The site on this acylphosphatase, from Roseibium, posed a mixed chemical problem: its largely helical surface combined leucines, alanines and an isoleucine with lysines, arginines and a glutamate. A minibinder had to cover the nonpolar parts without burying unpaired charges.

Target sequence: MAEERAVHIMVMGRVQGVGYRKWLAKRASSLGLSGWARNLSDGAVEAVLSGPSATVKALLIAAREGPPNALVQEVKVIDEVPLVYGSFEVRETV

Starting 92-residue binder: MSLSELKSKIMSYLIKFVDENDPSEEAILIMAKFMFPLSDLAEEGDKFTEEKFDKLLEDFREKMLKKAKPELFEKIEELKKKIKEVGKKFFQ

A model of the two together, with the target as the first chain:
């Protein structure tokens, strides 16, 4: 029985304007993860990754690299949150 | 069998193997390094062939065998066989 979890994360660095949200959504979809990603006004990318614990961990590891033009300085897990279902979404900047 | 079903069945086998035999970050990364190019290739439609799928699967097998202790070799071969069988169903 695969354990599922959802994590709320912040990605800091040169991570906006480099295709990070779309990249993250594509990788999440490849792993069958639900959740969302959005840009914050302070320059960070905020996301929720939801699904089997092993696949959440796989995406957290991959998120440290990001797309080719990104310079990821930190991927911080803020908290565990309630599970999210459905397709992984790219949300509007806040 | 749809592409969504193919990916789901493969992920199920990979997660079960990792959880039961090798939950290390290295094994999880090898799993992702198989699934990412598989998903990218599948988006190419007609260019997604059984030959290309088998090549990705062999690369995954080699990486897992390189890191694994000998006691896991048979289980890795069993995992590969299960994934290959799902691929055969998808491509028939």
């Amino acid at each position: 029985m695969a354990e599922e979890r959802a994590v709320h994360i912040m990605v800091m660095g040169r991570v906006q304007g480099v295709g990070y949200r779309k990249w993250l959504a594509k990788r999440a979809s490849s792993l069958g993860l639900s959740g969302w990603a959005r840009n914050l006004s302070d320059g960070a990318v905020e996301a929720v990754l939801s699904g089997p614990s092993a696949t959440v961990k796989a995406l957290l590891i991959a998120a440290r690299e990001g797309p080719p033009n990104a310079l990821v300085q930190e991927v911080k897990v803020i908290d565990e949150v309630p599970l999210v279902y459905g397709s992984f979404e790219v949300r509007e900047t806040v | 069998m749809s592409l969504s079903e193919l990916k789901s069945k493969i992920m199920s086998y990979l997660i079960k193997f990792v959880d039961e035999n090798d939950p290390s970050e290295e094994a999880i990364l090898i799993m992702a390094k198989f699934m990412f190019p598989l998903s990218d290739l599948a988006e190419e439609g007609d260019k997604f062939t059984e030959e290309k799928f088998d090549k990705l699967l062999e690369d995954f097998r080699e990486k897992m065998l390189k890191k694994a202790k000998p006691e896991l070799f048979e289980k890795i071969e069993e995992l590969k066989k299960k994934i290959k069988e799902v691929g055969k169903k998808f491509f028939q």

All structures and outcomes here were predicted by a model, and binding was never measured.

Initially, binder helix 1 laid M11 and I15 against target L31, P52 and T55. Helix 2 packed through E25, I28 and F36, hydrogen-bonded to target S30 through S39, and paired D40 and E43 with basic target residues. Each variant was built on, and compared with, the current lead. Residues are the binder's unless marked as the target's.

## Variant 1: M11S/S39A

M11S/S39A ranked far lower than the start. The model could not place it confidently. The replacements removed the methionine covering target L31 and T55 and the hydroxyl bonded to target S30, and either loss could have mattered.

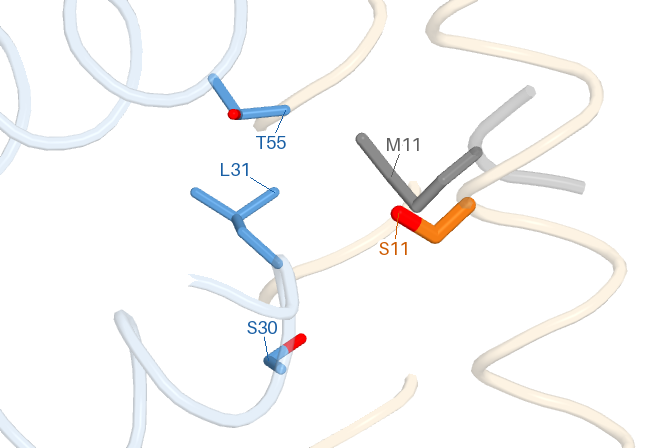
M11S near target S30, L31 and T55, with the old side chain gray, the new one orange and target residues blue. Dashes in these pictures mark polar contacts in a single prediction; the text counts only contacts that most of the models share.

## Variant 2: K7I/M31Y

K7I/M31Y was much less likely to bind, by the model. Position 7 still only grazed the target, while Y31 lost methionine's light contact with target A54, T55 and A58. The S39 hydrogen bond and some E25 and F36 packing also disappeared, perhaps because the ring displaced helix 2.

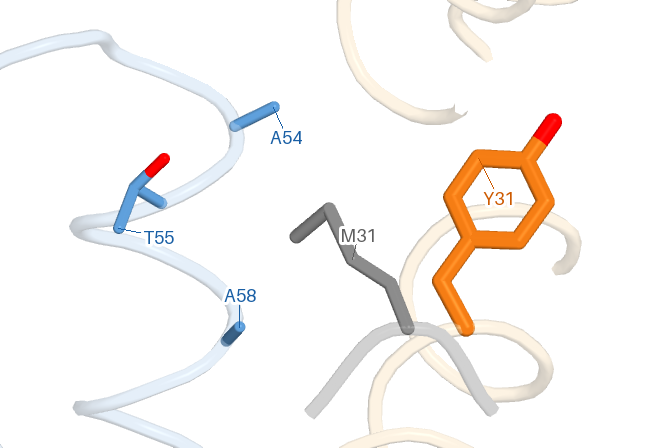
M31Y beside target A54, T55 and A58.

## Variant 3: I15Y/E25N/D40E

The model predicted far weaker binding for I15Y/E25N/D40E. No reliable complex emerged. I15 had rested on target P52 and T55, E25 on target K57 and I61, and D40 had paired with target K26 and R27, so the damage could not be localized.

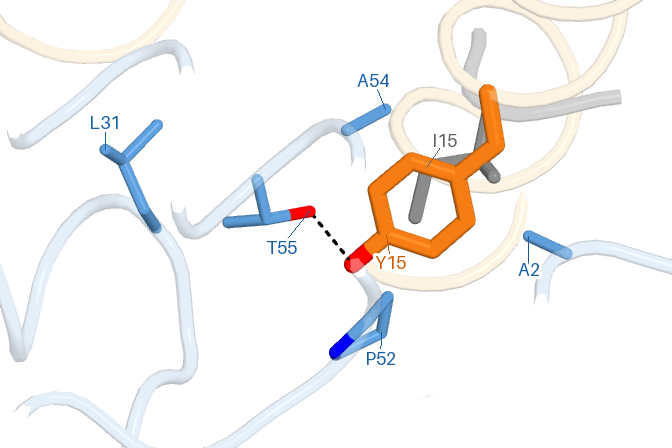
I15Y with target L31, P52, A54 and T55.

## Variant 4: M11S/E25W/F36Q

M11S/E25W/F36Q fell far below the start in rank. Its placement was uncertain. F36 had spanned target R27, S30, L31 and A62, a surface that polar glutamine would probably cover poorly, though the other replacements also altered packing residues.

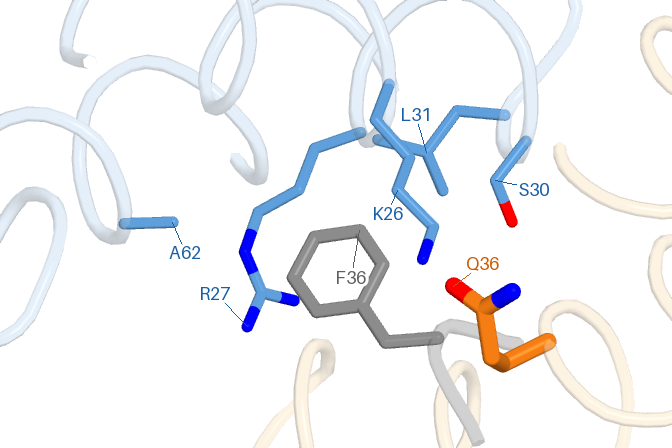
F36Q among target R27, S30, L31 and A62.

## Variant 5: K7A/M11F

With K7A/M11F, predicted binding was much weaker. A7 lost lysine's faint contact with target S29 and S30. F11 still reached target L31 and T55, but I15 left target T55, and F36 and S39 left target S30. The rigid ring may have propped the surfaces apart.

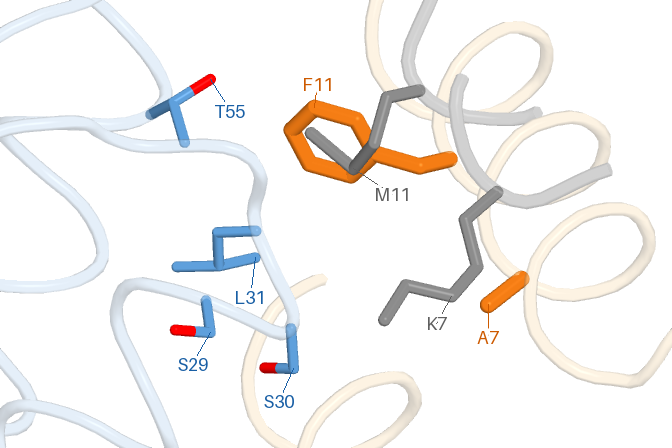
M11F and K7A near target S29, S30, L31 and T55.

## Variant 6: M11V

M11V ranked higher and became the current lead. Valine kept the contact with target L31 and gave up target T55, while M35 now also packed against target L31. A compact nonpolar side chain plausibly let helix 2 settle closer.

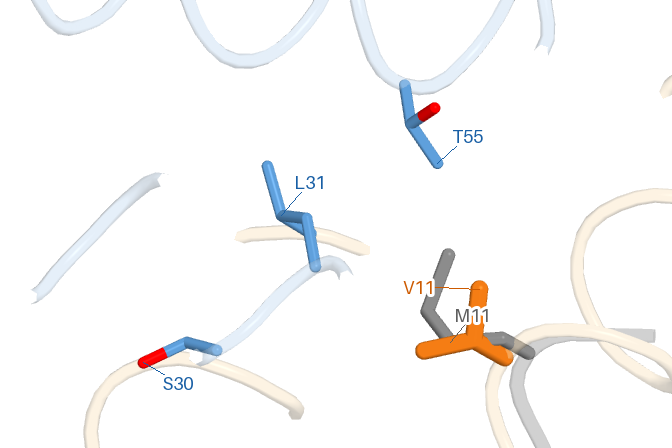
M11V facing target S30, L31 and T55.

## Variant 7: D19M

D19M was less likely to bind, by the model. Aspartate had only brushed target A2 and A54, whereas methionine packed against target A54. That added contact did not explain the decline.

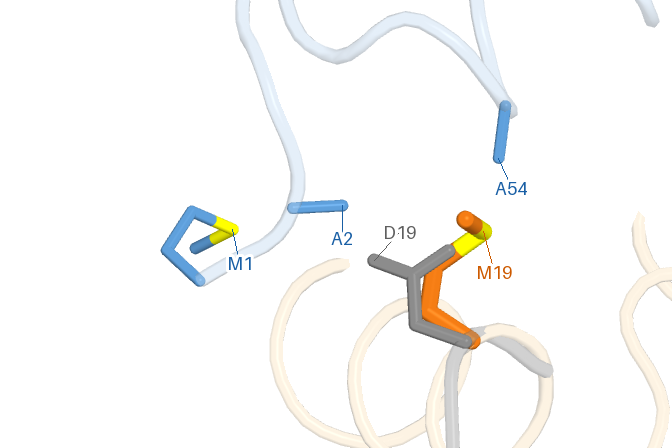
D19M near target M1, A2 and A54.

## Variant 8: V18I/M35N/K52V

V18I/M35N/K52V was predicted to bind far more tightly, and all three replacements were carried forward. The longer I18 reached target A54, and N35 hydrogen-bonded to target S30 while staying against target L31. Position 52, in helix 3, made no lasting contact before or after.

Elsewhere, I28 gained target I61, L29 gained target A62, and K33 formed a salt bridge with target E65. M31 left target T55, F36 left target S30, and S39 lost its hydrogen bond. Helix 2 seemed to have reseated, but no single replacement could be credited.

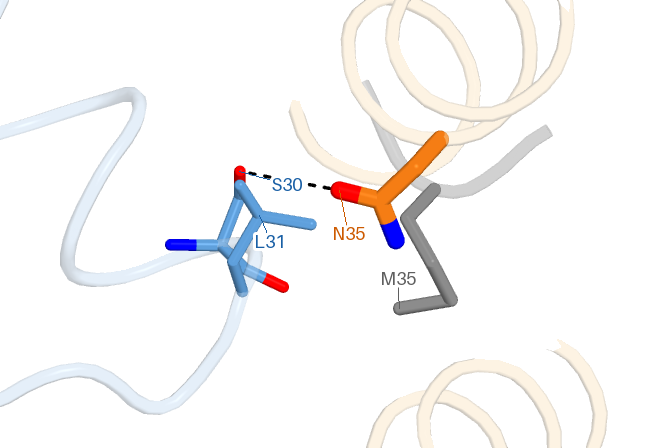
M35N beside target S30 and L31.

## Variant 9: K16P/E25R/N35D

K16P/E25R/N35D ranked far below the current lead. The model found no dependable arrangement. E25 had been pairing with target R64, which arginine would probably repel. Aspartate put a charge where N35 had met target S30 and L31, and proline at the noncontacting position 16 risked breaking helix 1.

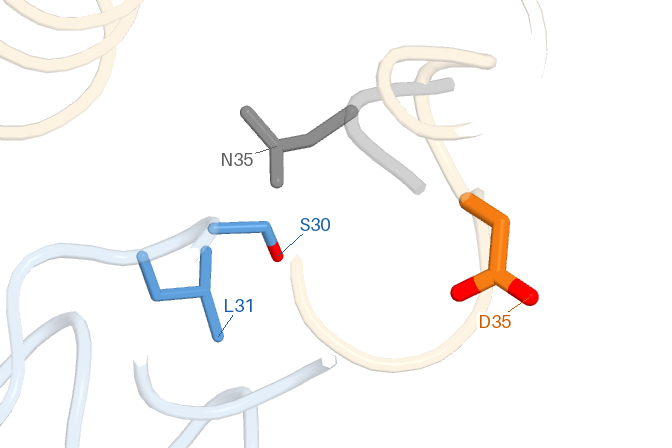
N35D near target S30 and L31, with the variant laid onto the earlier design's pose.

## Variant 10: I15V/D19Y

For I15V/D19Y, the model made binding much less likely. I15 had packed against target P52, A54 and T55, but valine only skimmed the last two. Y19 settled on target A2, and N35 gained a hydrogen bond to the target S30 backbone while losing target L31. The tyrosine may have shifted the binder, though its effect was not isolated.

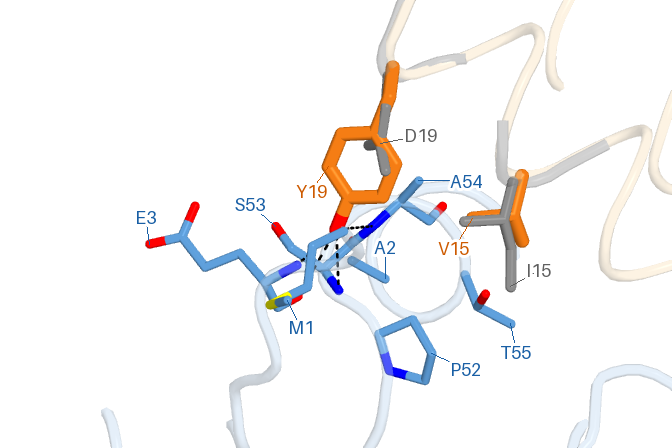
D19Y and I15V with target A2, P52, A54 and T55.

## Variant 11: K33F/D40S

Predicted binding weakened sharply with K33F/D40S. No convincing complex formed in the model. Neither new residue could maintain the salt bridges from K33 to target E65 and from D40 to target K26 and R27, suggesting that at least one of these pairings mattered.

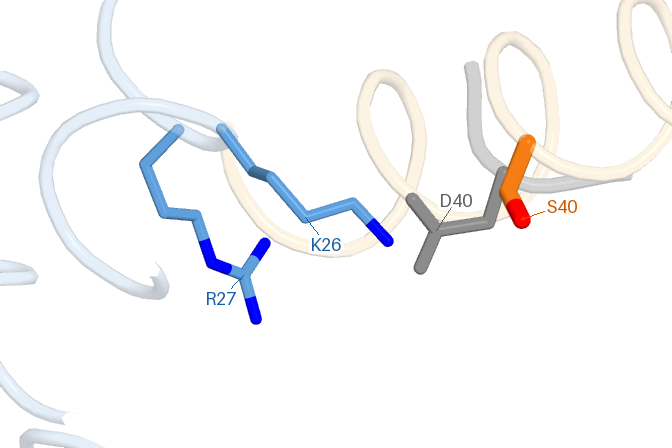
D40S opposite target K26 and R27.

## Variant 12: K33H/F36T

K33H/F36T also ranked far lower. Its position on the target was unresolved. Histidine, shorter and mostly neutral, was probably a poor partner for target E65, and threonine lacked the ring that had covered target R27, L31 and A62.

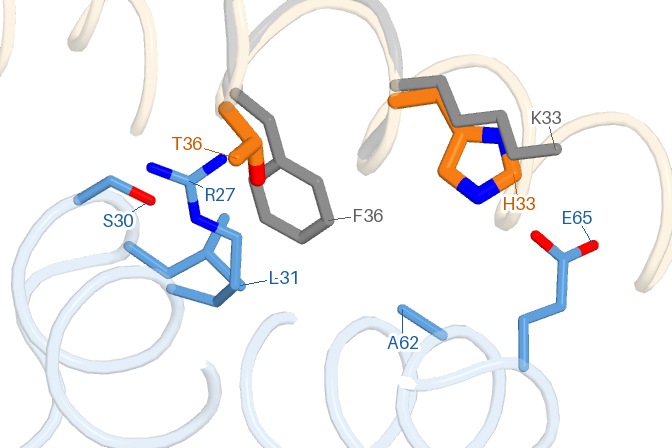
F36T and K33H near target R27, L31, A62 and E65, with the variant laid onto the earlier design's pose.

## Variant 13: V11Y/K33I

V11Y/K33I was far less likely to bind, by the model. It could not be positioned reliably. Tyrosine may have crowded target L31 where valine had fitted, and isoleucine removed the charge facing target E65.

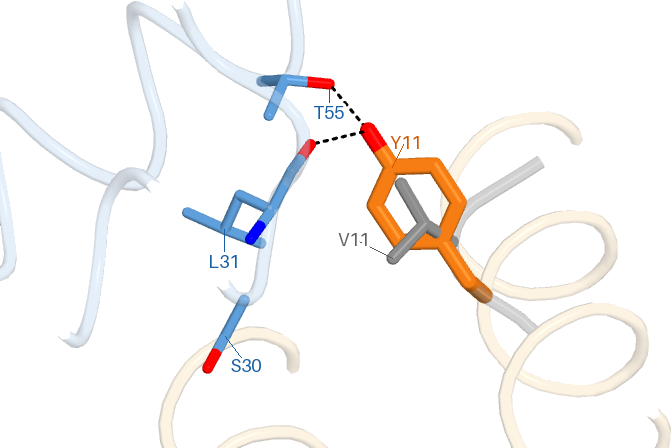
V11Y beside target S30, L31 and T55.

## Variant 14: K7M/P37A

K7M/P37A ranked higher and took over as the current lead. Neither position held a steady target contact before or after, but N35 gained a hydrogen bond to the target S30 backbone. Replacing proline may have regularized helix 2, although K7M could also have contributed.

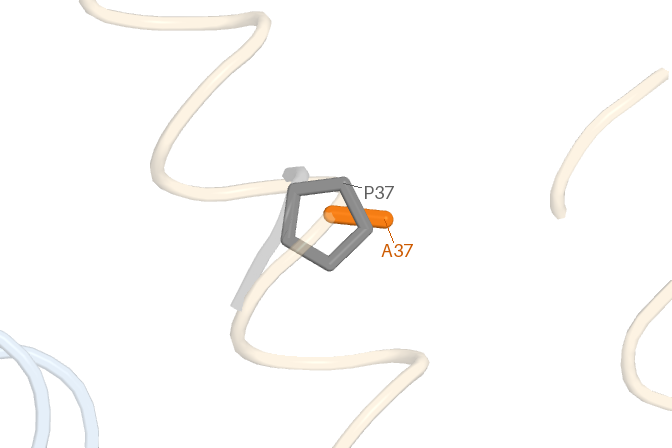
P37A, with no target residue close enough to be drawn.

## Variant 15: L29F/S39I

L29F/S39I was predicted to bind much more weakly. F29 kept target I61 but lost target A62. I39 packed against target K26 and S30, where serine had hardly reached, and E43 added packing on target K26. However, I15 and I18 left target A54 and E25 lost its salt bridge to target R64, as though the extra bulk had tilted the binder.

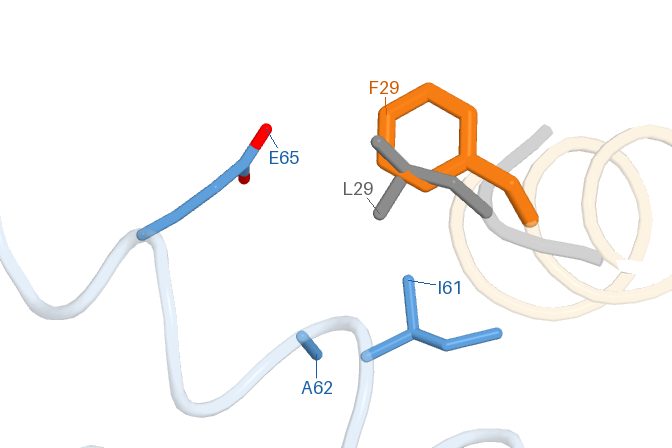
L29F near target I61, A62 and E65.

## Variant 16: V11A/I15A/K81R

V11A/I15A/K81R ranked about level with the current lead and was not kept. A11 only grazed target L31, A15 did likewise at target A54 and T55, and position 81 stayed out of contact. Helix 1 apparently tolerated lighter packing in this background.

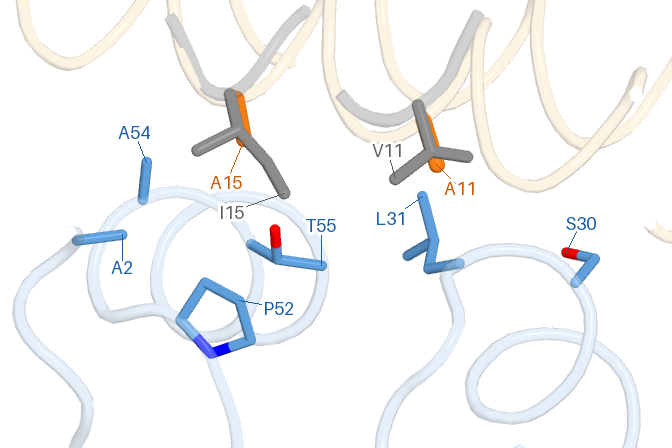
I15A and V11A with target L31, P52, A54 and T55.

## Variant 17: I28V/L29M/F36E

The rank dropped steeply with I28V/L29M/F36E. No trustworthy complex was predicted. I28 and L29 had together covered target K57, A58, I61 and A62. Those replacements were conservative, so the likelier cause was glutamate bringing a charge to the surface F36 had shielded around target L31.

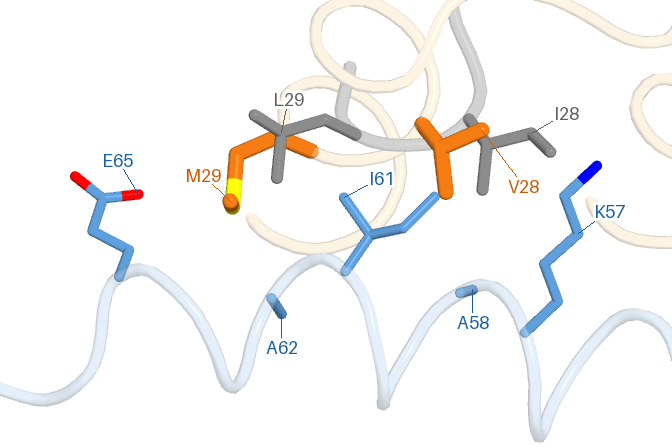
I28V and L29M facing target K57, A58, I61, A62 and E65.

## Variant 18: V11S

V11S was predicted to bind more weakly. Serine scarcely reached target L31, I15 lost target P52, and N35 lost its packing on target S30. Since alanine had been tolerated in variant 16, polarity seemed a likelier problem than size.

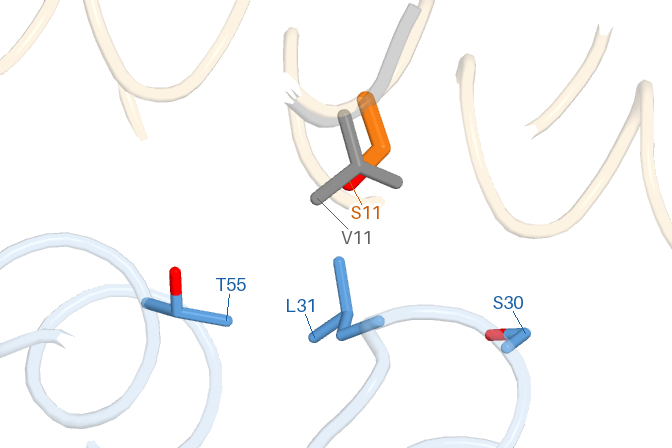
V11S near target S30, L31 and T55.

## What the target wanted

The best design was variant 14, carrying K7M/M11V/V18I/M35N/P37A/K52V. It ranked far above the start, with a confidently predicted interface.

Final sequence: MSLSELMSKIVSYLIKFIDENDPSEEAILIMAKFNFALSDLAEEGDKFTEEVFDKLLEDFREKMLKKAKPELFEKIEELKKKIKEVGKKFFQ

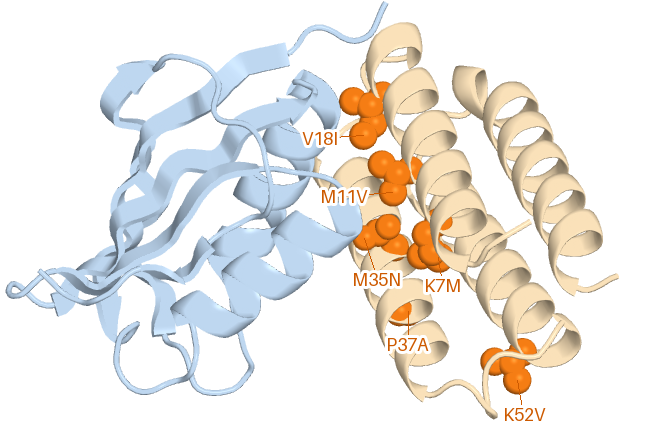
The final complex, with the target pale blue, the binder pale orange and side chains that differ from the start as orange spheres.

On helix 1, the predictions favored a small nonpolar residue at 11 against target L31, with aliphatic side chains at 15 and 18 near target A54. On helix 2, they favored keeping I28 and L29 over target A58, I61 and A62, F36 over target R27, L31 and A62, and a neutral amide at 35 to hydrogen-bond with target S30.

Complementary charges framed this packing: E25 faced target R64, K33 faced target E65, D40 faced target K26 and R27, and E43 faced target K26.

The predictions disfavored serine at 11 and methionine at 19. Variants that added rings at 11, 15, 19, 29 or 31, replaced F36 with a polar residue, or removed salt bridges all ranked far lower, though each carried several replacements, leaving individual blame uncertain.